# Nanobody substitutions against ribosomal protein bL17

The target is large ribosomal subunit protein bL17 from *Desulforamulus reducens*.

Target sequence: MGYRRFGLTTGHRKAMLRNLVTSLFRDERIETTGPRAKDVRSIAEKLVTVAKKGDLAARRQCLEYIYEEDVVRKLFDTIAPQYAERQGGYTRIIKVGYRRGDAAEMVLLELV

Starting nanobody, numbered sequentially like the target: EVQLVESGGGLVQAGGSLRLSCVASGITLADGAMAWYRQPPGNERDWVATIGKESIAYADSVKGRFTVSRDNAKNTLYLQMNSLEPEDTATYYCWDQAAQIWGQGTLVTVSS

All structures and effects on binding described here come from computational prediction, not from laboratory measurement.

## 1. Glu54 to Gly

With Glu54 changed to Gly, predicted binding is far weaker than for the starting design, the first template. This CDR2 glutamate forms a salt bridge with target Arg73 and a backbone hydrogen bond to target Asp77, whereas the mutant has no reliable pose. Glycine removes the charge and may also loosen the loop. The template is kept.

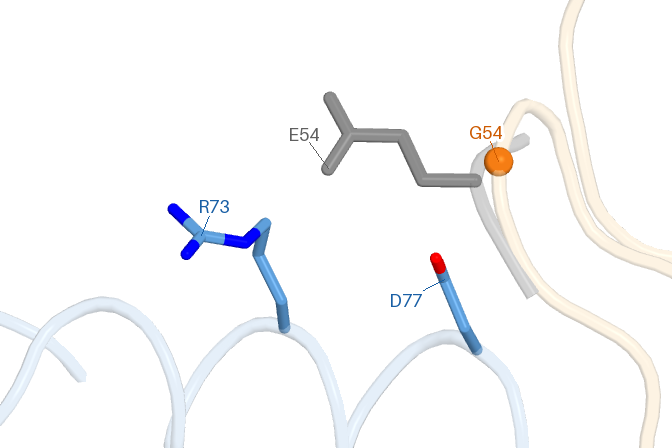
Glu54 to Gly near target Arg73 and Asp77, with the old side chain in gray, the new in orange and target residues in blue. These views use one predicted model apiece and draw its polar contacts as dashes; a bond that most other predictions lack is treated as absent in the text.

## 2. Lys53 to Tyr and Gln100 to His

For the binder carrying Lys53 to Tyr and Gln100 to His, the predicted association is favored over the template. In CDR2, Lys53 only grazes target Asp77, while Tyr53 makes a backbone hydrogen bond to it. In CDR3, His100 keeps the hydrogen bond to the backbone of target Lys52 and adds packing against target Lys53, plausibly through its flat ring.

Nearby, binder Gln97 trades packing on target Gly54 for Pro81, which binder Trp95 releases. Neither substitution can be credited alone, and both pass into the new template.

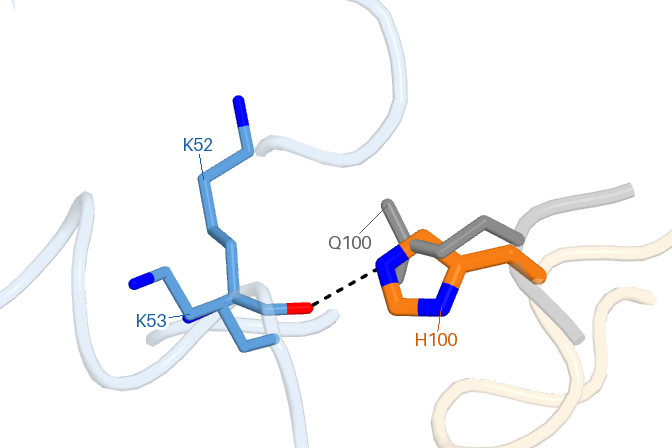
Gln100 to His beside target Lys52 and Lys53.

## 3. Ala33 to Tyr and Ser55 to Lys

Changing Ala33 to Tyr and Ser55 to Lys greatly reduces predicted target engagement. In the template, Ala33 of CDR1 rests against target Asp77, and Ser55 of CDR2 brushes Asp77 and Thr78. The mutant cannot be placed with confidence. A ring may not fit where a methyl group meets the helix, but the lysine could also be responsible. Neither is retained.

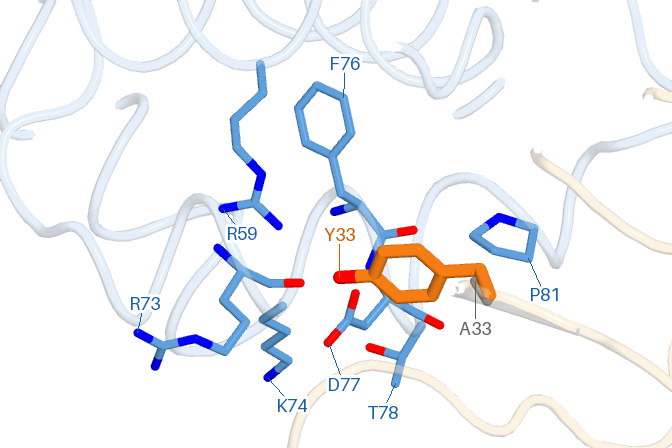
Ala33 to Tyr with target residues including Phe76, Asp77 and Pro81.

## 4. Ser55 to Tyr

Predicted binding strength for the Ser55 to Tyr mutant is far below the template's. The serine's light touch on target Asp77 and Thr78 gives way to an uncertain pose. A broad, rigid ring may be difficult to accommodate at this part of CDR2, so serine stays.

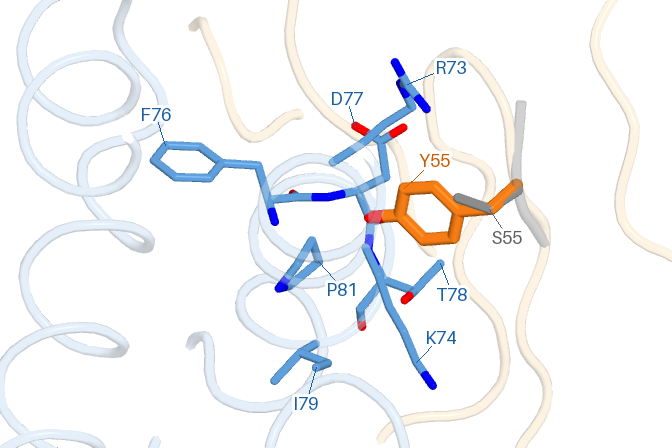
Ser55 to Tyr near target Lys74, Asp77 and Thr78.

## 5. Ser55 to Met

For the binder carrying Ser55 to Met, the modelled association is about on par with the template. Met55 packs against target Lys74 and Thr78 and makes a backbone hydrogen bond to Asp77. Binder Glu54 also gains a backbone hydrogen bond to Asp77, and binder Gln97 packs against target Lys52.

A flexible chain seems to fit where tyrosine does not. The added contacts bring no clear advantage, however, and the template is unchanged.

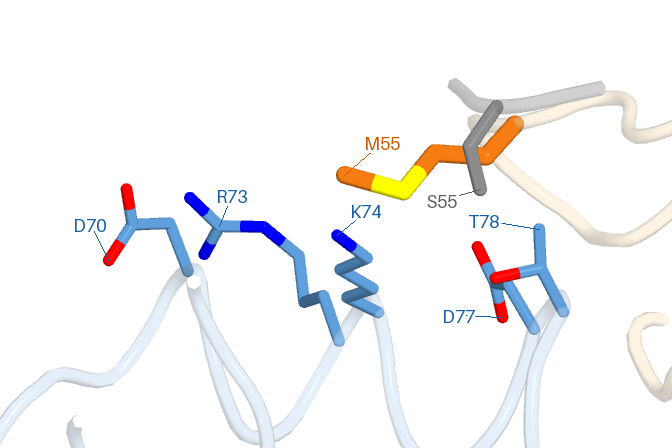
Ser55 to Met alongside target Lys74, Asp77 and Thr78.

## 6. Gln97 to Tyr

The computed effect of Gln97 to Tyr is a large reduction in engagement. This CDR3 glutamine hydrogen-bonds to the backbone of target Lys52 and packs against Pro81, linking two helical segments. With tyrosine, no dependable pose emerges. The ring probably cannot reproduce the reach and bonding geometry of the slender amide, and glutamine is kept.

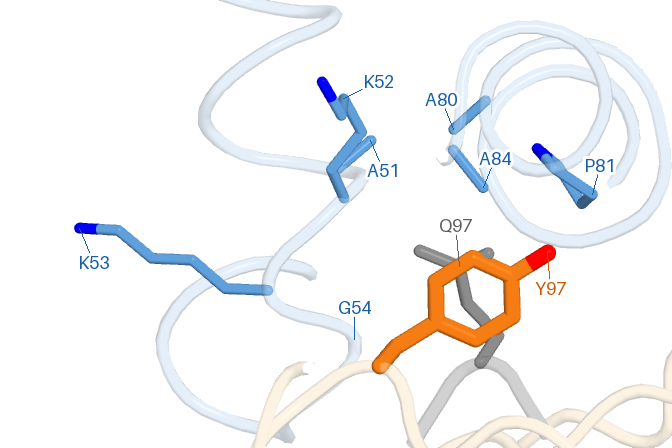
Gln97 to Tyr among target Lys52, Gly54 and Pro81.

## 7. Ala57 to Leu

The Ala57 to Leu mutant is predicted to bind far more weakly than the template. Ala57, in CDR2, packs against target Thr78, and the leucine version has no well-defined placement. Both side chains are nonpolar, which suggests that the difficulty is size: a methyl group may already fill the available space. Alanine remains.

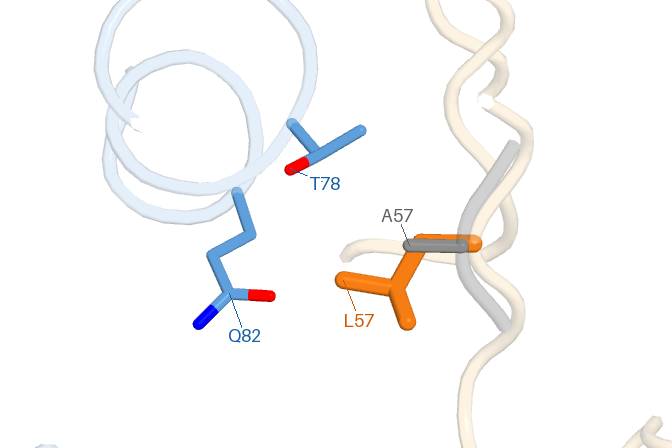
Ala57 to Leu near target Thr78 and Gln82.

## 8. Thr50 to Val

With Thr50 changed to Val, the predicted association is favored over the template. Both residues pack against target Thr78 and Pro81 from CDR2, and binder Glu54 gains a backbone hydrogen bond to Asp77 in the mutant. Valine keeps threonine's branched shape but replaces its hydroxyl with a methyl group. This likely suits the nonpolar proline ring and avoids the cost of shielding a polar group from water. The mutant becomes the template.

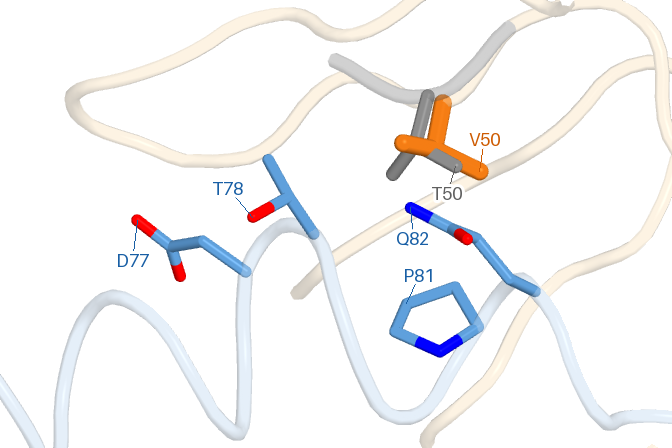
Thr50 to Val facing target Thr78 and Pro81.

## 9. Ile56 to Gln

Substituting Ile56 with Gln improves predicted engagement relative to the template. Either residue at this CDR2 position makes only glancing contact with target Thr78, and the backbone hydrogen bond from binder Glu54 to Asp77 is lost. The contacts therefore do not explain the gain, although a polar side chain may be more comfortable at the edge of the interface. Gln56 is carried into the template.

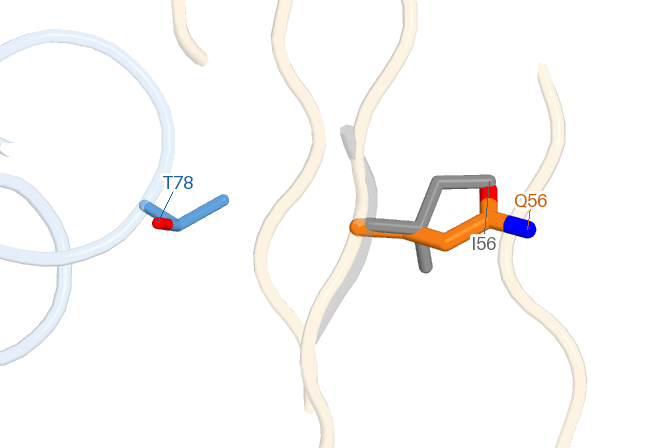
Ile56 to Gln next to target Thr78.

## 10. Gln97 to Tyr with Val50 and Gln56 present

Predicted binding for Gln97 to Tyr in the updated background is far weaker than for the template. Here the glutamine packs against target Lys52 and Pro81 while hydrogen-bonding to the Lys52 backbone. Tyrosine again leaves the pose unresolved, suggesting a local mismatch that the CDR2 changes do not relieve. It is not adopted.

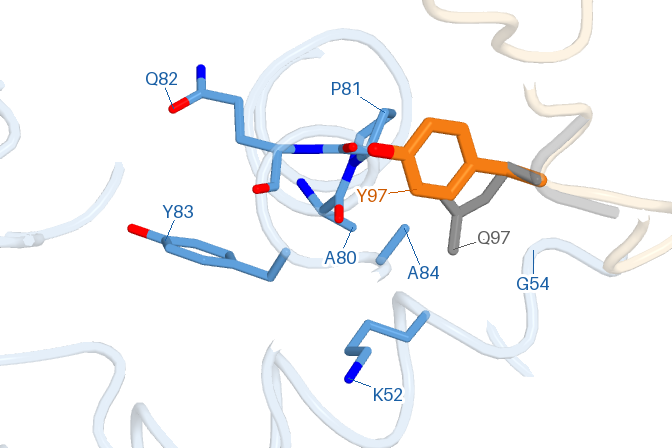
Gln97 to Tyr near target Lys52, Pro81 and Ala84.

## 11. Ser55 to Pro

For the binder carrying Ser55 to Pro, the modelled association is strongly disfavored. Serine makes only marginal contact with target Asp77 and Thr78, yet the mutant has no credible pose. Proline restricts the backbone and removes its amide hydrogen, so it may distort a loop shape that serine and methionine both allow. The template stands.

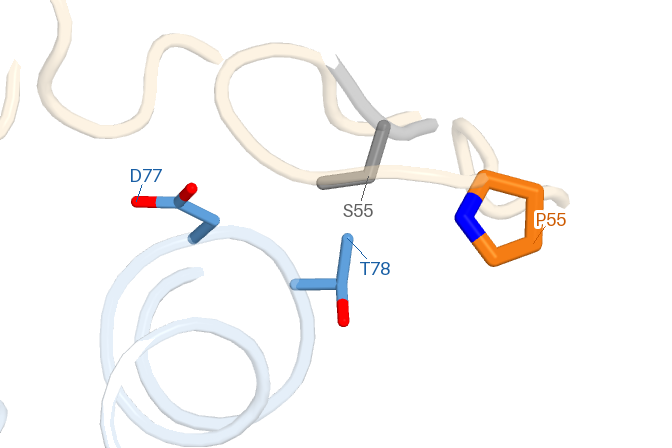
Ser55 to Pro beside target Asp77 and Thr78.

## 12. Ala33 to Phe and Tyr53 to Phe

Together, Ala33 to Phe and Tyr53 to Phe sharply reduce predicted engagement. The template meets target Asp77 through packing by Ala33 and a backbone hydrogen bond at Tyr53, while the mutant cannot be positioned reliably. Phenylalanine could in principle preserve a backbone bond, so crowding at position 33 is the likelier cause, though it is not tested separately. Both substitutions are dropped.

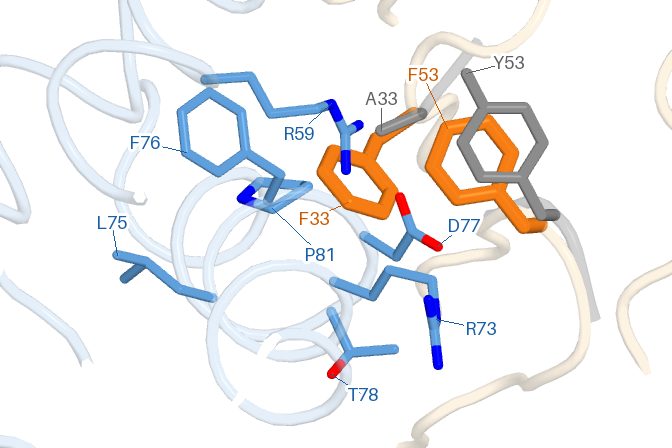
Ala33 to Phe and Tyr53 to Phe near target Arg59, Phe76 and Asp77.

## 13. Gly52 to Lys and Gln97 to Glu

The mutant combining Gly52 to Lys with Gln97 to Glu is predicted to bind far more weakly, and its pose is uncertain. Binder Gly52, in CDR2, just reaches target Asp77, and lysine adds considerable bulk there. Glutamate resembles Gln97 in shape but lacks the amide donor that presumably bonds to the backbone of target Lys52. Either change could explain the result, and neither is kept.

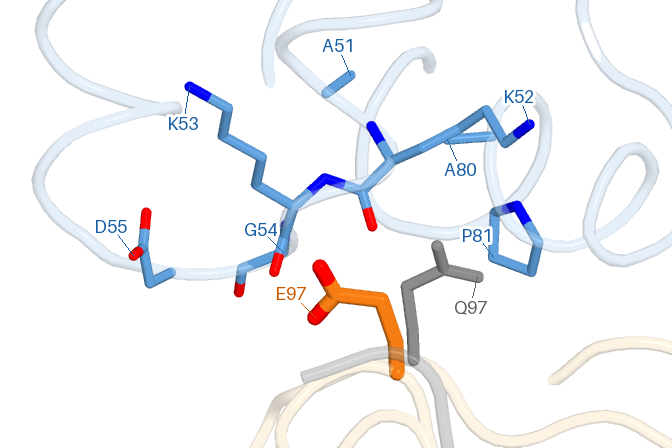
Gln97 to Glu near target Lys52, Lys53 and Pro81.

## 14. Gly52 to Arg

With binder Gly52 changed to Arg, the predicted association is heavily disfavored relative to the template. Glycine's faint contact with target Asp77 is replaced by no dependable arrangement, although arginine could in principle pair with that aspartate. The position may lack room for a side chain, or the loop may need glycine's backbone freedom. Glycine is retained.

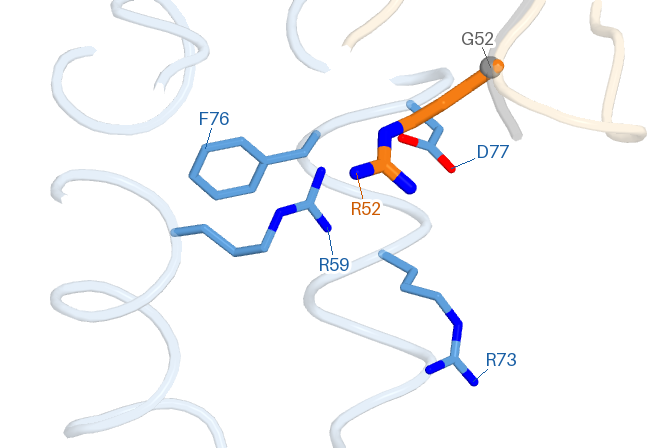
Gly52 to Arg near target Arg73, Phe76 and Asp77.

## 15. Val50 to Ala and Gly52 to Lys

The computed effect of Val50 to Ala with Gly52 to Lys is a large drop in engagement. In this template, Val50 packs against target Thr78, Pro81 and Gln82, and Gly52 skims Asp77. The mutant yields no trustworthy pose. Alanine would give up nonpolar surface, while lysine may share arginine's difficulty at position 52. Their effects cannot be separated, and the template is kept.

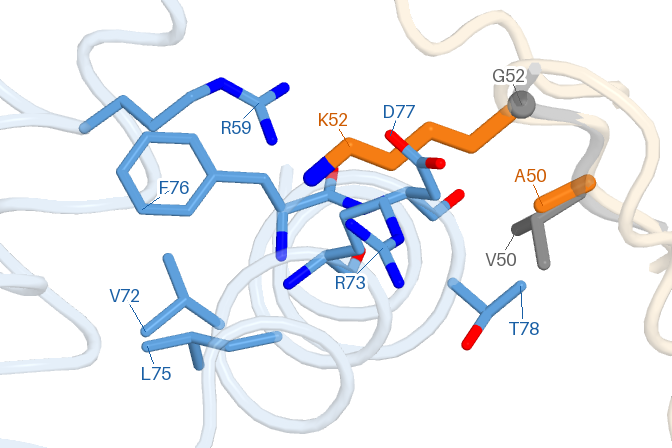
Val50 to Ala and Gly52 to Lys with target residues including Phe76, Asp77 and Thr78.

## 16. Ala35 to Tyr and Tyr53 to Thr

Predicted binding for the mutant with Ala35 to Tyr and Tyr53 to Thr falls far below the template's. Ala35 of CDR1 lightly touches target Pro81, and Tyr53 makes its backbone hydrogen bond to Asp77. No convincing complex is found for the mutant. The new ring might obstruct the approach of Pro81, or the branched threonine might alter CDR2. Neither substitution goes forward.

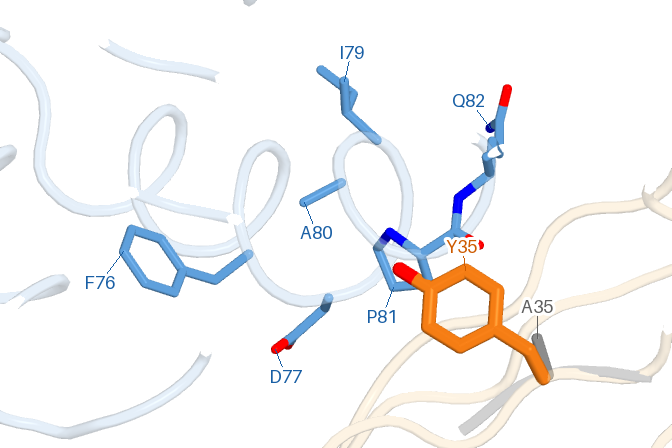
Ala35 to Tyr near target Ala80, Pro81 and Gln82.

## 17. Tyr53 to Gln

For the binder carrying Tyr53 to Gln, the predicted association is roughly level with the template. Gln53 preserves the backbone hydrogen bond to target Asp77, so an aromatic ring appears unnecessary for this contact. With no clear gain, tyrosine stays.

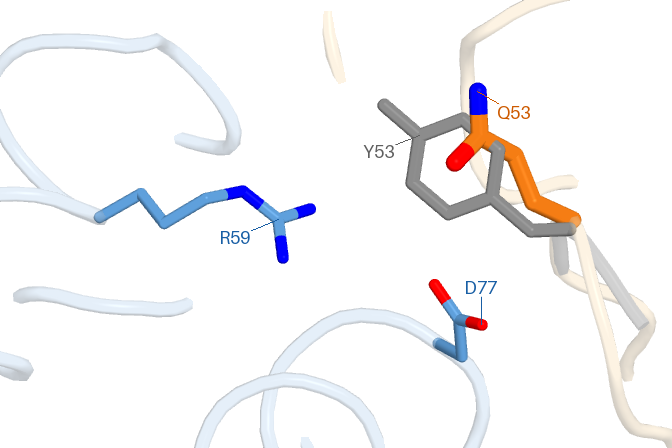
Tyr53 to Gln beside target Arg59 and Asp77.

## 18. Tyr53 to Asn

Changing Tyr53 to Asn reduces predicted engagement relative to the template. The backbone hydrogen bond to target Asp77 survives, and binder Ala33 gains packing against Pro81, so the contacts do not account for the decline. Asparagine is shorter than both tyrosine and glutamine, and its reach or backbone preferences may suit the loop less well. Tyr53 is retained.

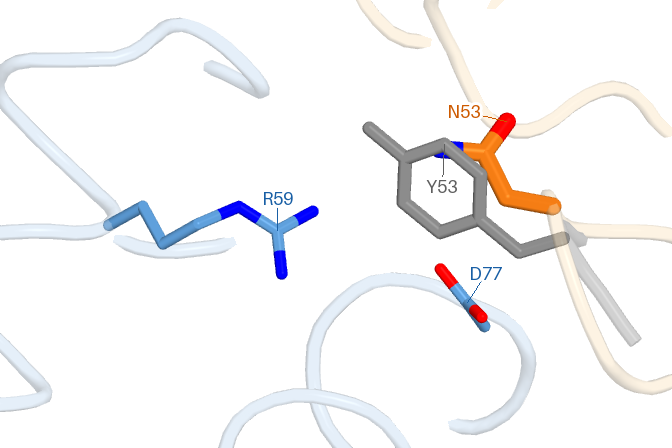
Tyr53 to Asn beside target Arg59 and Asp77.

## 19. Gly52 to Asn

The Gly52 to Asn mutant is predicted to bind far more weakly than the template. Where glycine grazes target Asp77, asparagine leaves the binder without a reliable pose. Since this modest, neutral side chain fares much like arginine, limited space or a need for glycine's flexibility is a better explanation than charge. The template is unchanged.

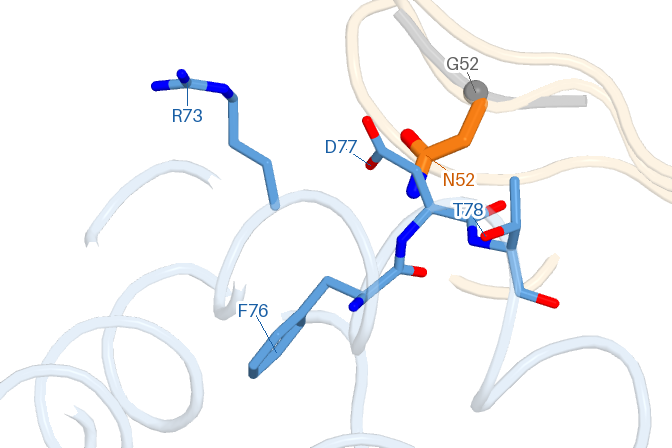
Gly52 to Asn near target Phe76, Asp77 and Thr78.

## What the predictions favor

The best design is mutant 9, which carries Thr50 to Val, Lys53 to Tyr, Ile56 to Gln and Gln100 to His. Its predicted binding is far better than that of the starting nanobody, although the interface is modelled with only moderate confidence.

Final sequence: EVQLVESGGGLVQAGGSLRLSCVASGITLADGAMAWYRQPPGNERDWVAVIGYESQAYADSVKGRFTVSRDNAKNTLYLQMNSLEPEDTATYYCWDQAAHIWGQGTLVTVSS

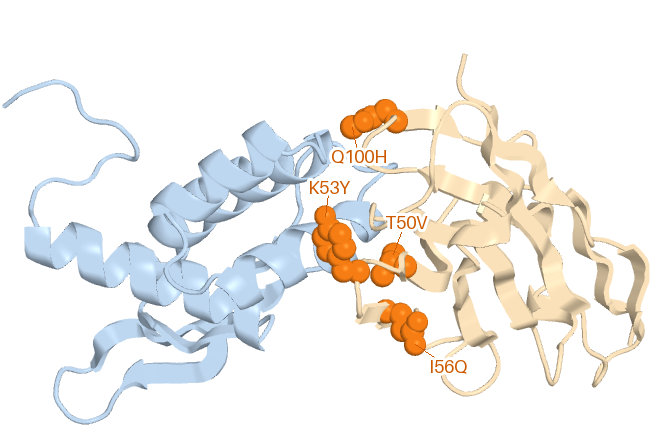
The whole final complex, with the target in pale blue, the binder in pale orange and side chains that differ from the start as orange spheres.

The modelled site comprises the target's helical stretch from Phe76 to Tyr83, the loop residues Ala84 and Glu85, and the neighboring segment from Ala51 to Gly54. The binder's framework supplies much of the interface. Tyr37 hydrogen-bonds to the target backbone from Pro81 to Ala84, Arg45 forms a salt bridge with Glu85, Trp47 packs against Gln82, and Trp102 covers Ala84 and Glu85. Trp95 of CDR3 also rests on Ala84. None of these five is varied, so their importance is inferred from contacts alone.

Against target Asp77, Thr78 and Pro81, the predictions favor compact binder residues: valine at 50, glycine at 52 and alanine at 57. Alanine is also the cautious choice at 33 and 35, where aromatic rings appear only in double mutants. Position 53 keeps its backbone bond with tyrosine or glutamine, and fares worse with asparagine. Glutamate is preferred to glycine at 54 in the starting design, although its salt bridge is absent from the final model. Position 55 accepts serine or methionine, and 56 favors glutamine over isoleucine.

Toward target Lys52 and Lys53, the predictions favor side chains that can hydrogen-bond to the backbone while packing nearby. Gln97 does so, as does His100, whose benefit is seen only together with Tyr53. The substitutions to avoid are arginine or asparagine (and probably lysine) at 52, tyrosine or proline at 55, leucine at 57 and tyrosine at 97. Overall, the predictions favor preserving the close fit along the helix and adjusting polarity, with little room for added bulk.